Target, a DUF6176 family protein from Halobacteria: MVDAILSKRRVDPEKVDQLRDYFDSLDDRQELFERGLDLEEVYTEAAFLQDDGEGPVLYYYIEQSDDFPPELDREDIDDQDLLELSAEHEAVLNEVCLEPARNGDEERNRFETLFFASTIDRRA

Starting nanobody, numbered sequentially along its chain: EVQLQASGGGLVQAGGSLRLSCAASRSILLISSTGWYRQAPGKQRELVASINSVGRIKYPDSVKGRFAISRDNAENTVYLQMNSLKPEDTAVYYCNTRFLSLNSFWGQGTQVTVSS

A model of the two together, with the target as the first chain:
Amino acid sequence: MVDAILSKRRVDPEKVDQLRDYFDSLDDRQELFERGLDLEEVYTEAAFLQDDGEGPVLYYYIEQSDDFPPELDREDIDDQDLLELSAEHEAVLNEVCLEPARNGDEERNRFETLFFASTIDRRA
Amino acid sequence: EVQLQASGGGLVQAGGSLRLSCAASRSILLISSTGWYRQAPGKQRELVASINSVGRIKYPDSVKGRFAISRDNAENTVYLQMNSLKPEDTAVYYCNTRFLSLNSFWGQGTQVTVSS
């Protein structure tokens, strides 16, 4: 089965261009990013930006295995470029967003999932 | 099912030391960013130490020089060594691990009480 998760974080209005530039940079590193998602058994990740009337908000959508996170061996994660991407991803989002990712109650920013369906077979 | 198990809290006199442990049931700590947080009654949860996927460490000024975070990949455990404890350090301490996908997991809290 798949867990579908939507969450949001408020973005510092002065740093929206920095946020856009970062995500643009991931286009050149998409294969590396996808290898990281594969190791974590995350099937889909998408990010969206919209002003909700009070300022810019980052919306983040993830589809993942319901047995997340998977068991990993050291050999599976001996990819220094991947480890550096992971650290960069967290650091950039923490810098451009108004609230710290882990100092608040992340559940307040997570949406209640009502329904999920997909024609793509994620577990054959 | 993954579980984070935090332990090592207790009652200690001011100036004393405690070592907290955050152990994972799987090797998830190898690719993640792990942090220790604390929450005193009536206050927001705050970061006290973090170690990211490449081993970079951060501390807020309130604990810098007194607290030390470390990671033991062989034991799937992140430690928080707390020295020179003050009554102001009294709180429930939590560990959290976050992945590239931004999913995160919290451990159960462990109470630290520092008496004067």

All structures and binding effects here are computed predictions, not measurements.

## Round 1: position 100

Is the interaction with the target likely to be reinforced by L100->M in the binder's CDR3?

Result: No, it is likely left as is, and the starting design remains the baseline. Like leucine, methionine lies against target F33, G36 and S86 and keeps a backbone hydrogen bond to E40, suggesting that either hydrophobic chain fits.

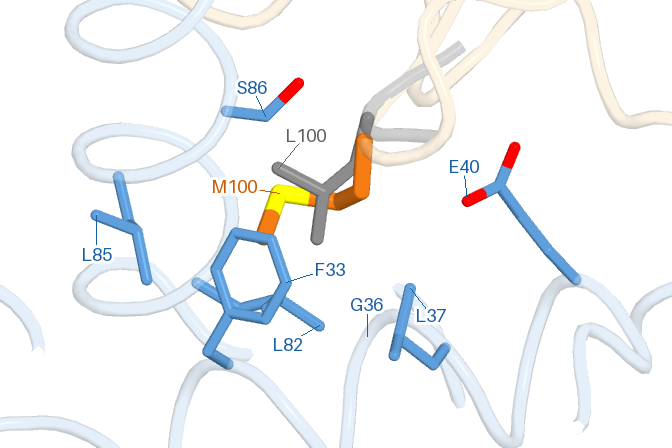
L100->M near target F33, G36, E40 and S86, with the old side chain gray, the new one orange and target residues blue. Dashes in these pictures mark polar contacts in a single prediction; the discussion ignores those that don't recur across predictions.

## Round 2: positions 30 and 33

In which direction do the CDR1 swaps L30->F and S33->V push predicted binding?

Result: Downward. Binder L30 touches target I77, and binder S33 hydrogen-bonds to target E90 and R102. Valine lacks serine's hydroxyl, but the variant cannot be placed reliably, so the cause is uncertain.

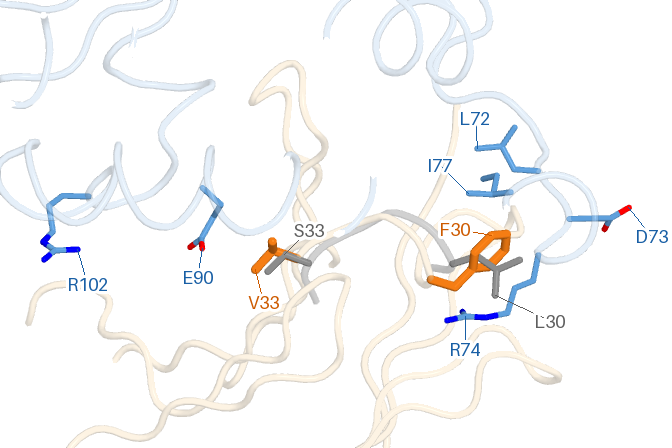
L30->F and S33->V with target I77, E90 and R102.

## Round 3: positions 98 and 100

Could you help me understand how R98->G and L100->R in CDR3 affect recognition of the target?

Result: Predicted recognition improves, and this becomes the baseline. Glycine removes a positive charge beside target R102, while binder R100 trades hydrophobic contacts for salt bridges to target E40 and E45. Either change could explain the gain, which comes despite binder S101 losing its hydrogen bonds to target E40.

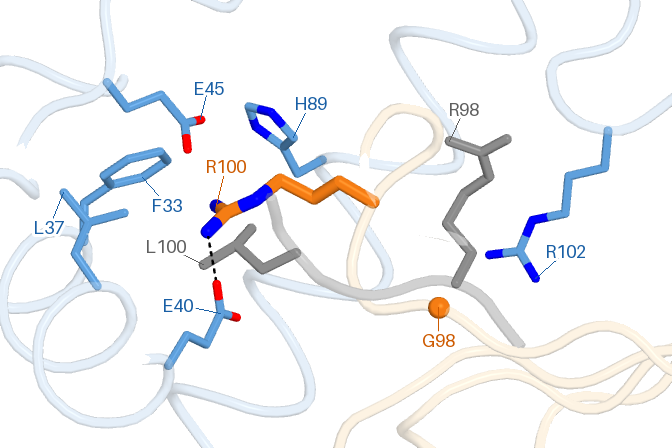
R98->G and L100->R with target E40, E45 and R102, the old binder laid onto the new pose.

## Round 4: positions 98 and 100

Would the G98->R, R100->Q variant bind the target less well than the baseline?

Result: Yes, far less well, by prediction. No dependable pose emerges. The swaps restore a charge that sat near target R102 and remove one that paired with E40 and E45, so poorer charge matching is plausible.

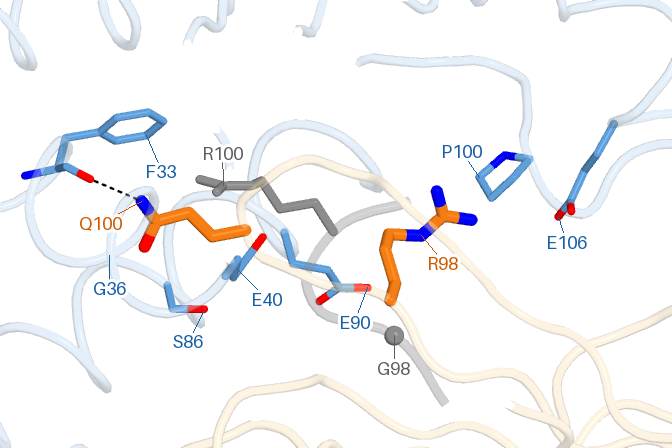
G98->R and R100->Q with target E40, E90 and E106.

## Round 5: positions 99 and 100

Would ordering F99->K with R100->I give me a better binder than I have now?

Result: No, a far worse one is predicted. These CDR3 swaps remove the ring resting on target F68 and P69 and the charge facing E40 and E45. Either loss could matter, but the variant's placement is too uncertain to tell.

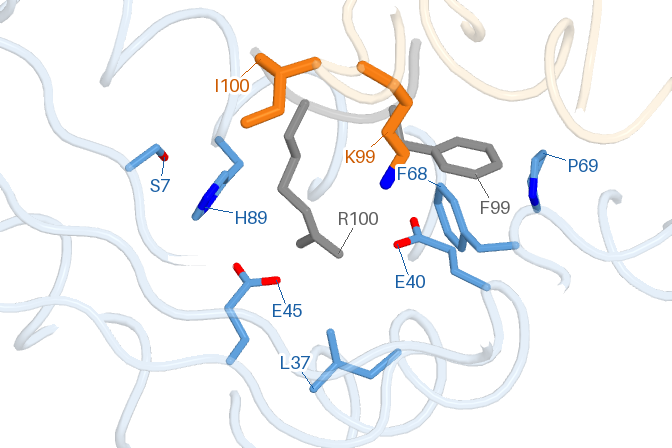
F99->K and R100->I laid onto the earlier design's pose, with target E40, E45, F68 and P69.

## Round 6: positions 53 and 98

Are S53->P in CDR2 and G98->R in CDR3 likely to reinforce the interaction?

Result: No, they likely undermine it. Proline gives up serine's hydrogen bonds to the target backbone at L83 and A87. Binder R98 gains salt bridges to target E90 and E106, but binder S33 and N96 lose bonds to target R102, perhaps because the arginines compete for space.

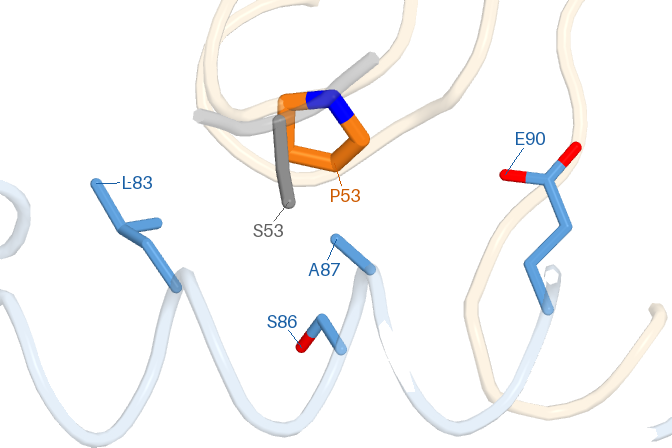
S53->P with target L83, A87 and E90.

## Round 7: position 103

In which direction does N103->Q in CDR3 push predicted binding?

Result: Sharply upward, making this the baseline. Binder N103 touches target F68 but has lost the hydrogen bond to Q64 that it made in the starting design. Glutamine, one methylene longer, makes both contacts. That reach appears to help, as may new backbone bonds from binder S27 to target E71 and L72, although binder R100 loses its salt bridge to target E40.

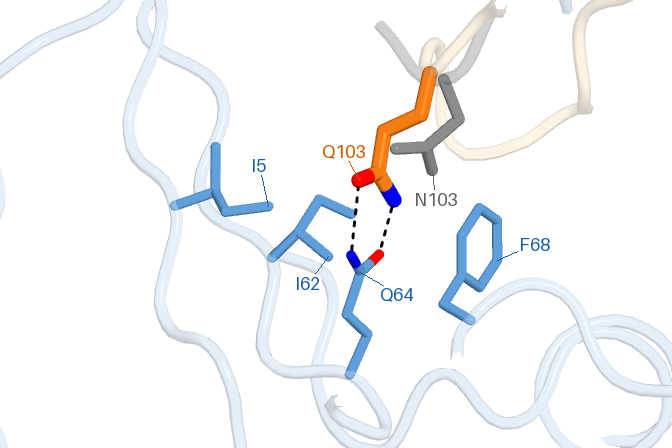
N103->Q with target I62, Q64 and F68.

## Round 8: position 33

What does S33->T in CDR1 do to recognition of the target?

Result: Predicted recognition suffers. Threonine keeps serine's hydrogen bonds to target E90 and R102 and adds packing against both, so the local contacts do not explain the decline. Elsewhere, binder L30 leaves target D76, and binder S101 loses its backbone bond to target E40.

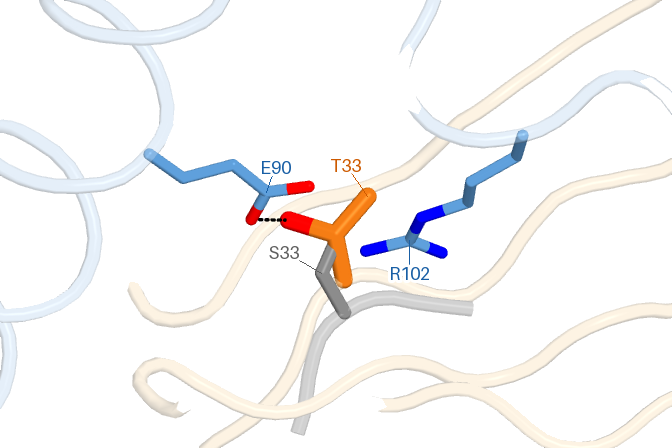
S33->T with target E90 and R102.

## Round 9: position 101

Would the CDR3 variant S101->I bind less well than the baseline?

Result: Yes, much weaker binding is predicted. In the current baseline, S101 hydrogen-bonds to target E40 through both backbone and side chain. A branched hydrocarbon may suit this acidic spot poorly, though there is no trustworthy pose to check.

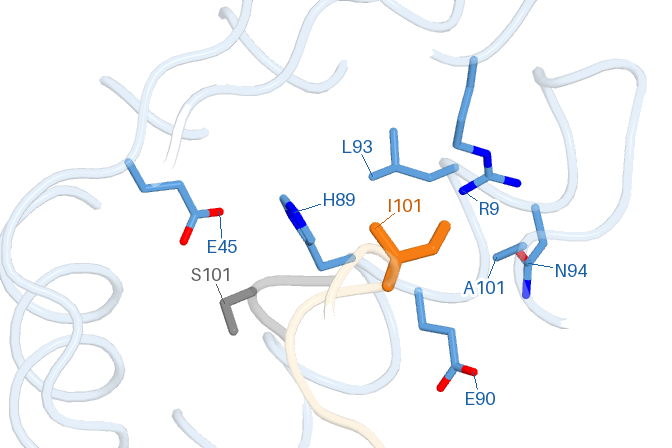
S101->I laid onto the earlier design's pose, with target R9, E45, H89 and L93.

## Round 10: positions 33 and 101

Would ordering S33->T with S101->N give me a better binder?

Result: Yes, a better one is predicted, and both swaps enter the baseline. Binder N101 exchanges serine's bonds to target E40 for a hydrogen bond to E45 and contact with Y60 and I62. Binder T33 still bonds to target E90 and R102. Since S33->T alone is unfavorable, asparagine probably drives the gain, by itself or in concert with threonine.

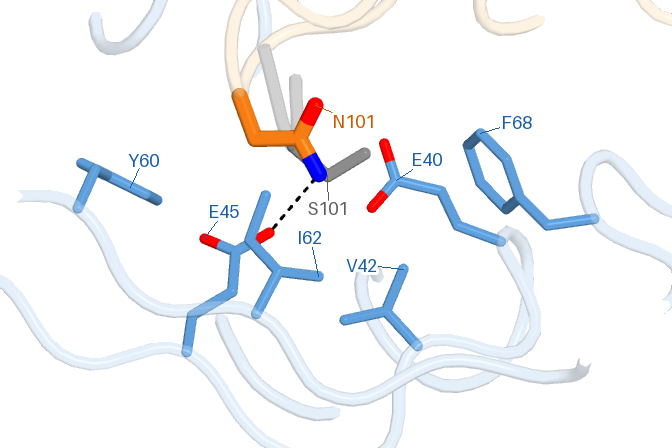
S101->N with target E40, E45, Y60 and I62.

## Round 11: positions 52 and 96

Is the interaction likely to be reinforced by N52->H in CDR2 and N96->S in CDR3?

Result: No, it is likely undermined severely. Binder N52 only grazes target A87, whereas histidine rests against it and hydrogen-bonds to E90. At binder position 96, however, the shorter serine offers target R102 just a backbone bond in place of asparagine's side-chain bond and packing. That may be costly, as may the lost bond between binder N101 and target E45.

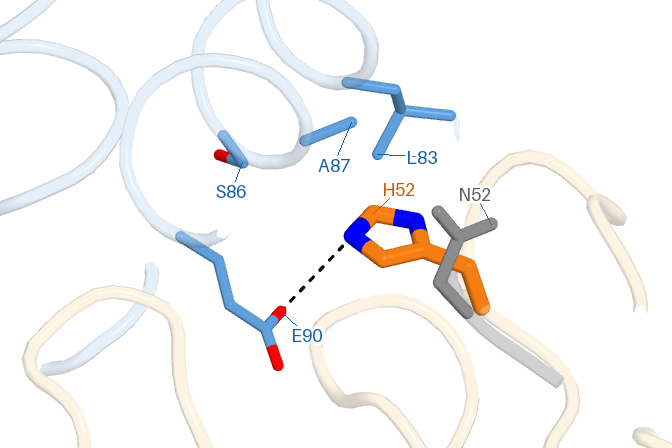
N52->H with target A87 and E90.

## Round 12: position 31

Which way does I31->F in CDR1 push predicted binding?

Result: Downward. The ring keeps isoleucine's contacts with target L39, E40 and L72 and also reaches I77, L82 and L83. Its bulk may unsettle other loops, since binder N96 loses packing against target R102 and binder R100 loses a hydrogen bond to target S86.

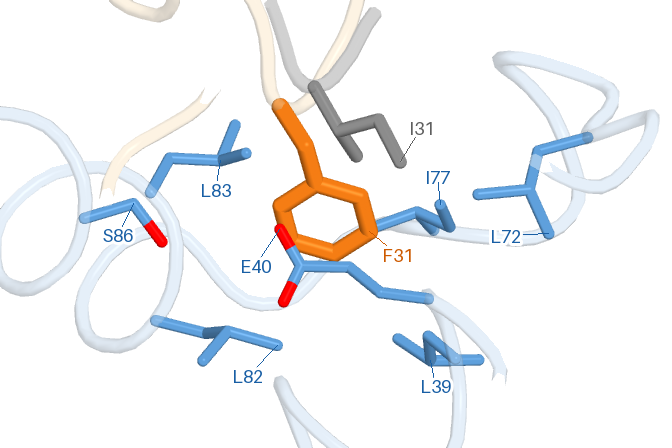
I31->F with target L39, L72, I77 and L83.

## Round 13: position 101

Can you explain how N101->R affects recognition of the target?

Result: Predicted recognition suffers greatly. Arginine stays against target Y60 and I62 and replaces the hydrogen bond to E45 with salt bridges to E40 and E45, contacts that do not explain the drop. Accommodating it may shift CDR1, where binder S27 loses its backbone bond to target L72.

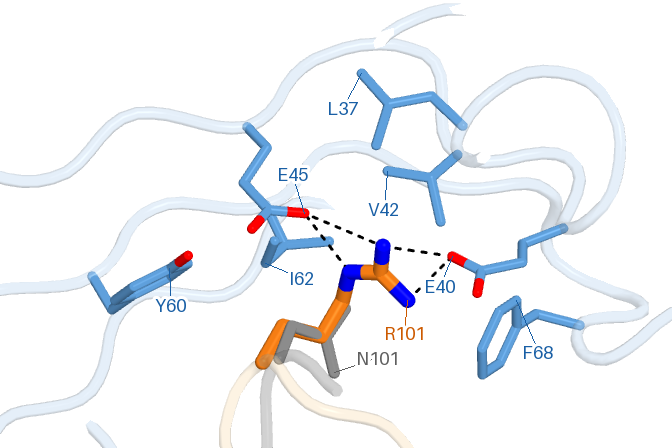
N101->R with target E40, E45, Y60 and I62.

## Round 14: positions 101 and 102

Would the CDR3 variant with N101->Y and L102->E bind less well than the baseline?

Result: Yes, it is expected to bind far less well. Tyrosine abandons target E45, Y60 and I62 for R9, L93 and A101, the patch binder L102 covered, while glutamate makes little contact. Losing the amide's hydrogen bond and putting a charge in leucine's place could both contribute.

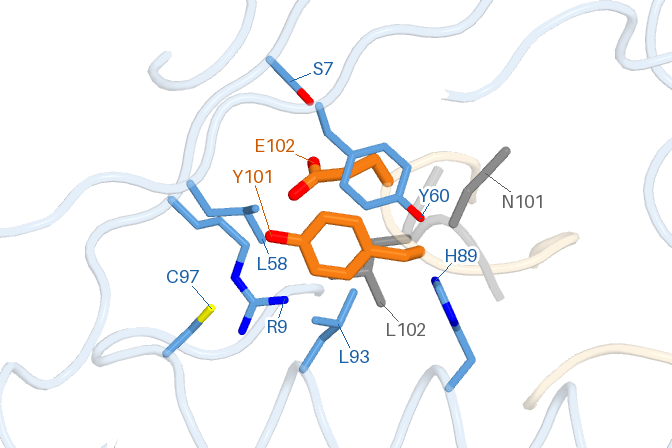
N101->Y and L102->E with target R9, Y60 and L93.

## Round 15: positions 30 and 53

Would ordering L30->G in CDR1 with S53->P in CDR2 get me a better binder?

Result: No, an equivalent one is predicted, so the baseline stays. Glycine sheds leucine's contacts along target R74 to I77, suggesting that they are dispensable. Binder S53 now only brushes target L83, as does proline, so there is apparently little to lose there.

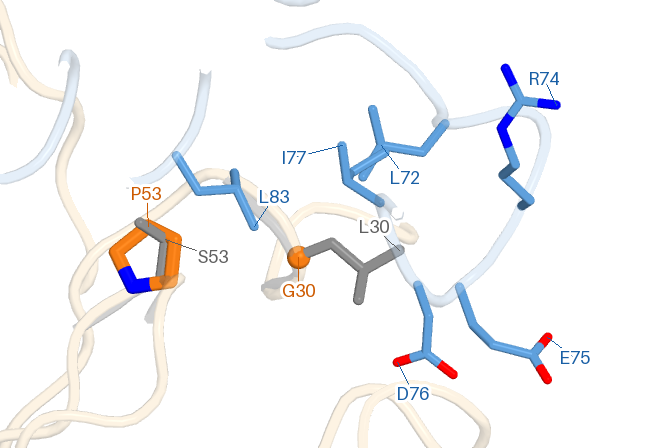
L30->G and S53->P with target R74, D76, I77 and L83.

## Round 16: positions 26 and 102

Are R26->H in CDR1 and L102->W in CDR3 likely to reinforce the interaction?

Result: No, they likely weaken it greatly. Histidine touches target E71 but forfeits arginine's salt bridge to D67 and its bonds to the D67 and P69 backbone. Tryptophan keeps leucine's contacts with target R9 and L93 and spreads to S7, K8, L58 and Y60. The lost bonds, the added bulk or both may be responsible.

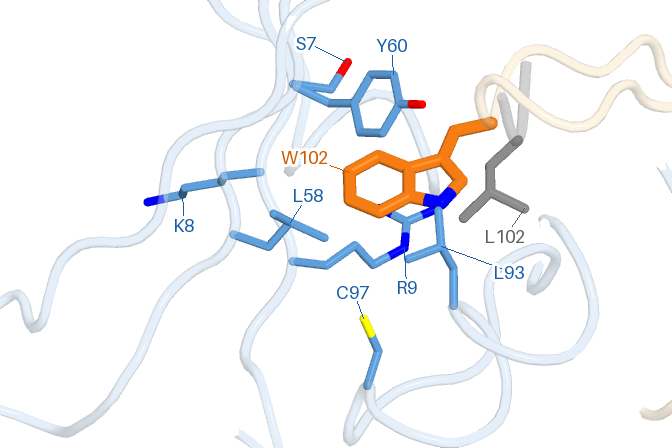
L102->W with target R9, L58, Y60 and L93.

## What the target wants

The best design comes from round 10, carries S33->T, R98->G, L100->R, S101->N and N103->Q, and is predicted to bind far better than the start, with a confidently modelled interface.

Final sequence: EVQLQASGGGLVQAGGSLRLSCAASRSILLISTTGWYRQAPGKQRELVASINSVGRIKYPDSVKGRFAISRDNAENTVYLQMNSLKPEDTAVYYCNTGFRNLQSFWGQGTQVTVSS

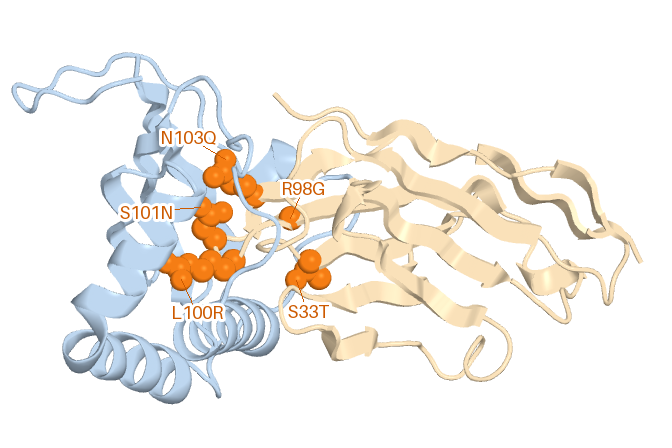
The whole final complex, with the target pale blue, the binder pale orange and side chains that differ from the start as orange spheres.

The predictions favor an interface led by the binder's CDR3. They point to glycine at 98 near target R102, an aromatic ring at 99 against target F68 and P69, and arginine at 100, which ends up hydrogen-bonded to target S86 and the F33 backbone. These preferences, like that for leucine at binder position 102, rest on paired swaps. The evidence is clearer for amides of suitable length: glutamine at 103 reaching target Q64, and asparagine at 101 reaching target E45.

Around this core, the favored design keeps binder R26 paired with target D67, a medium-sized hydrophobic residue at 31, a hydroxyl at 33 for target E90, and binder N96 against target R102.

The predictions discourage isoleucine or arginine at binder position 101, phenylalanine at 31, and the combinations that restore R98 or put glutamate or tryptophan at 102. Extra contacts from a larger side chain often accompany weaker predicted binding here, so judge each swap by its effect across the whole interface.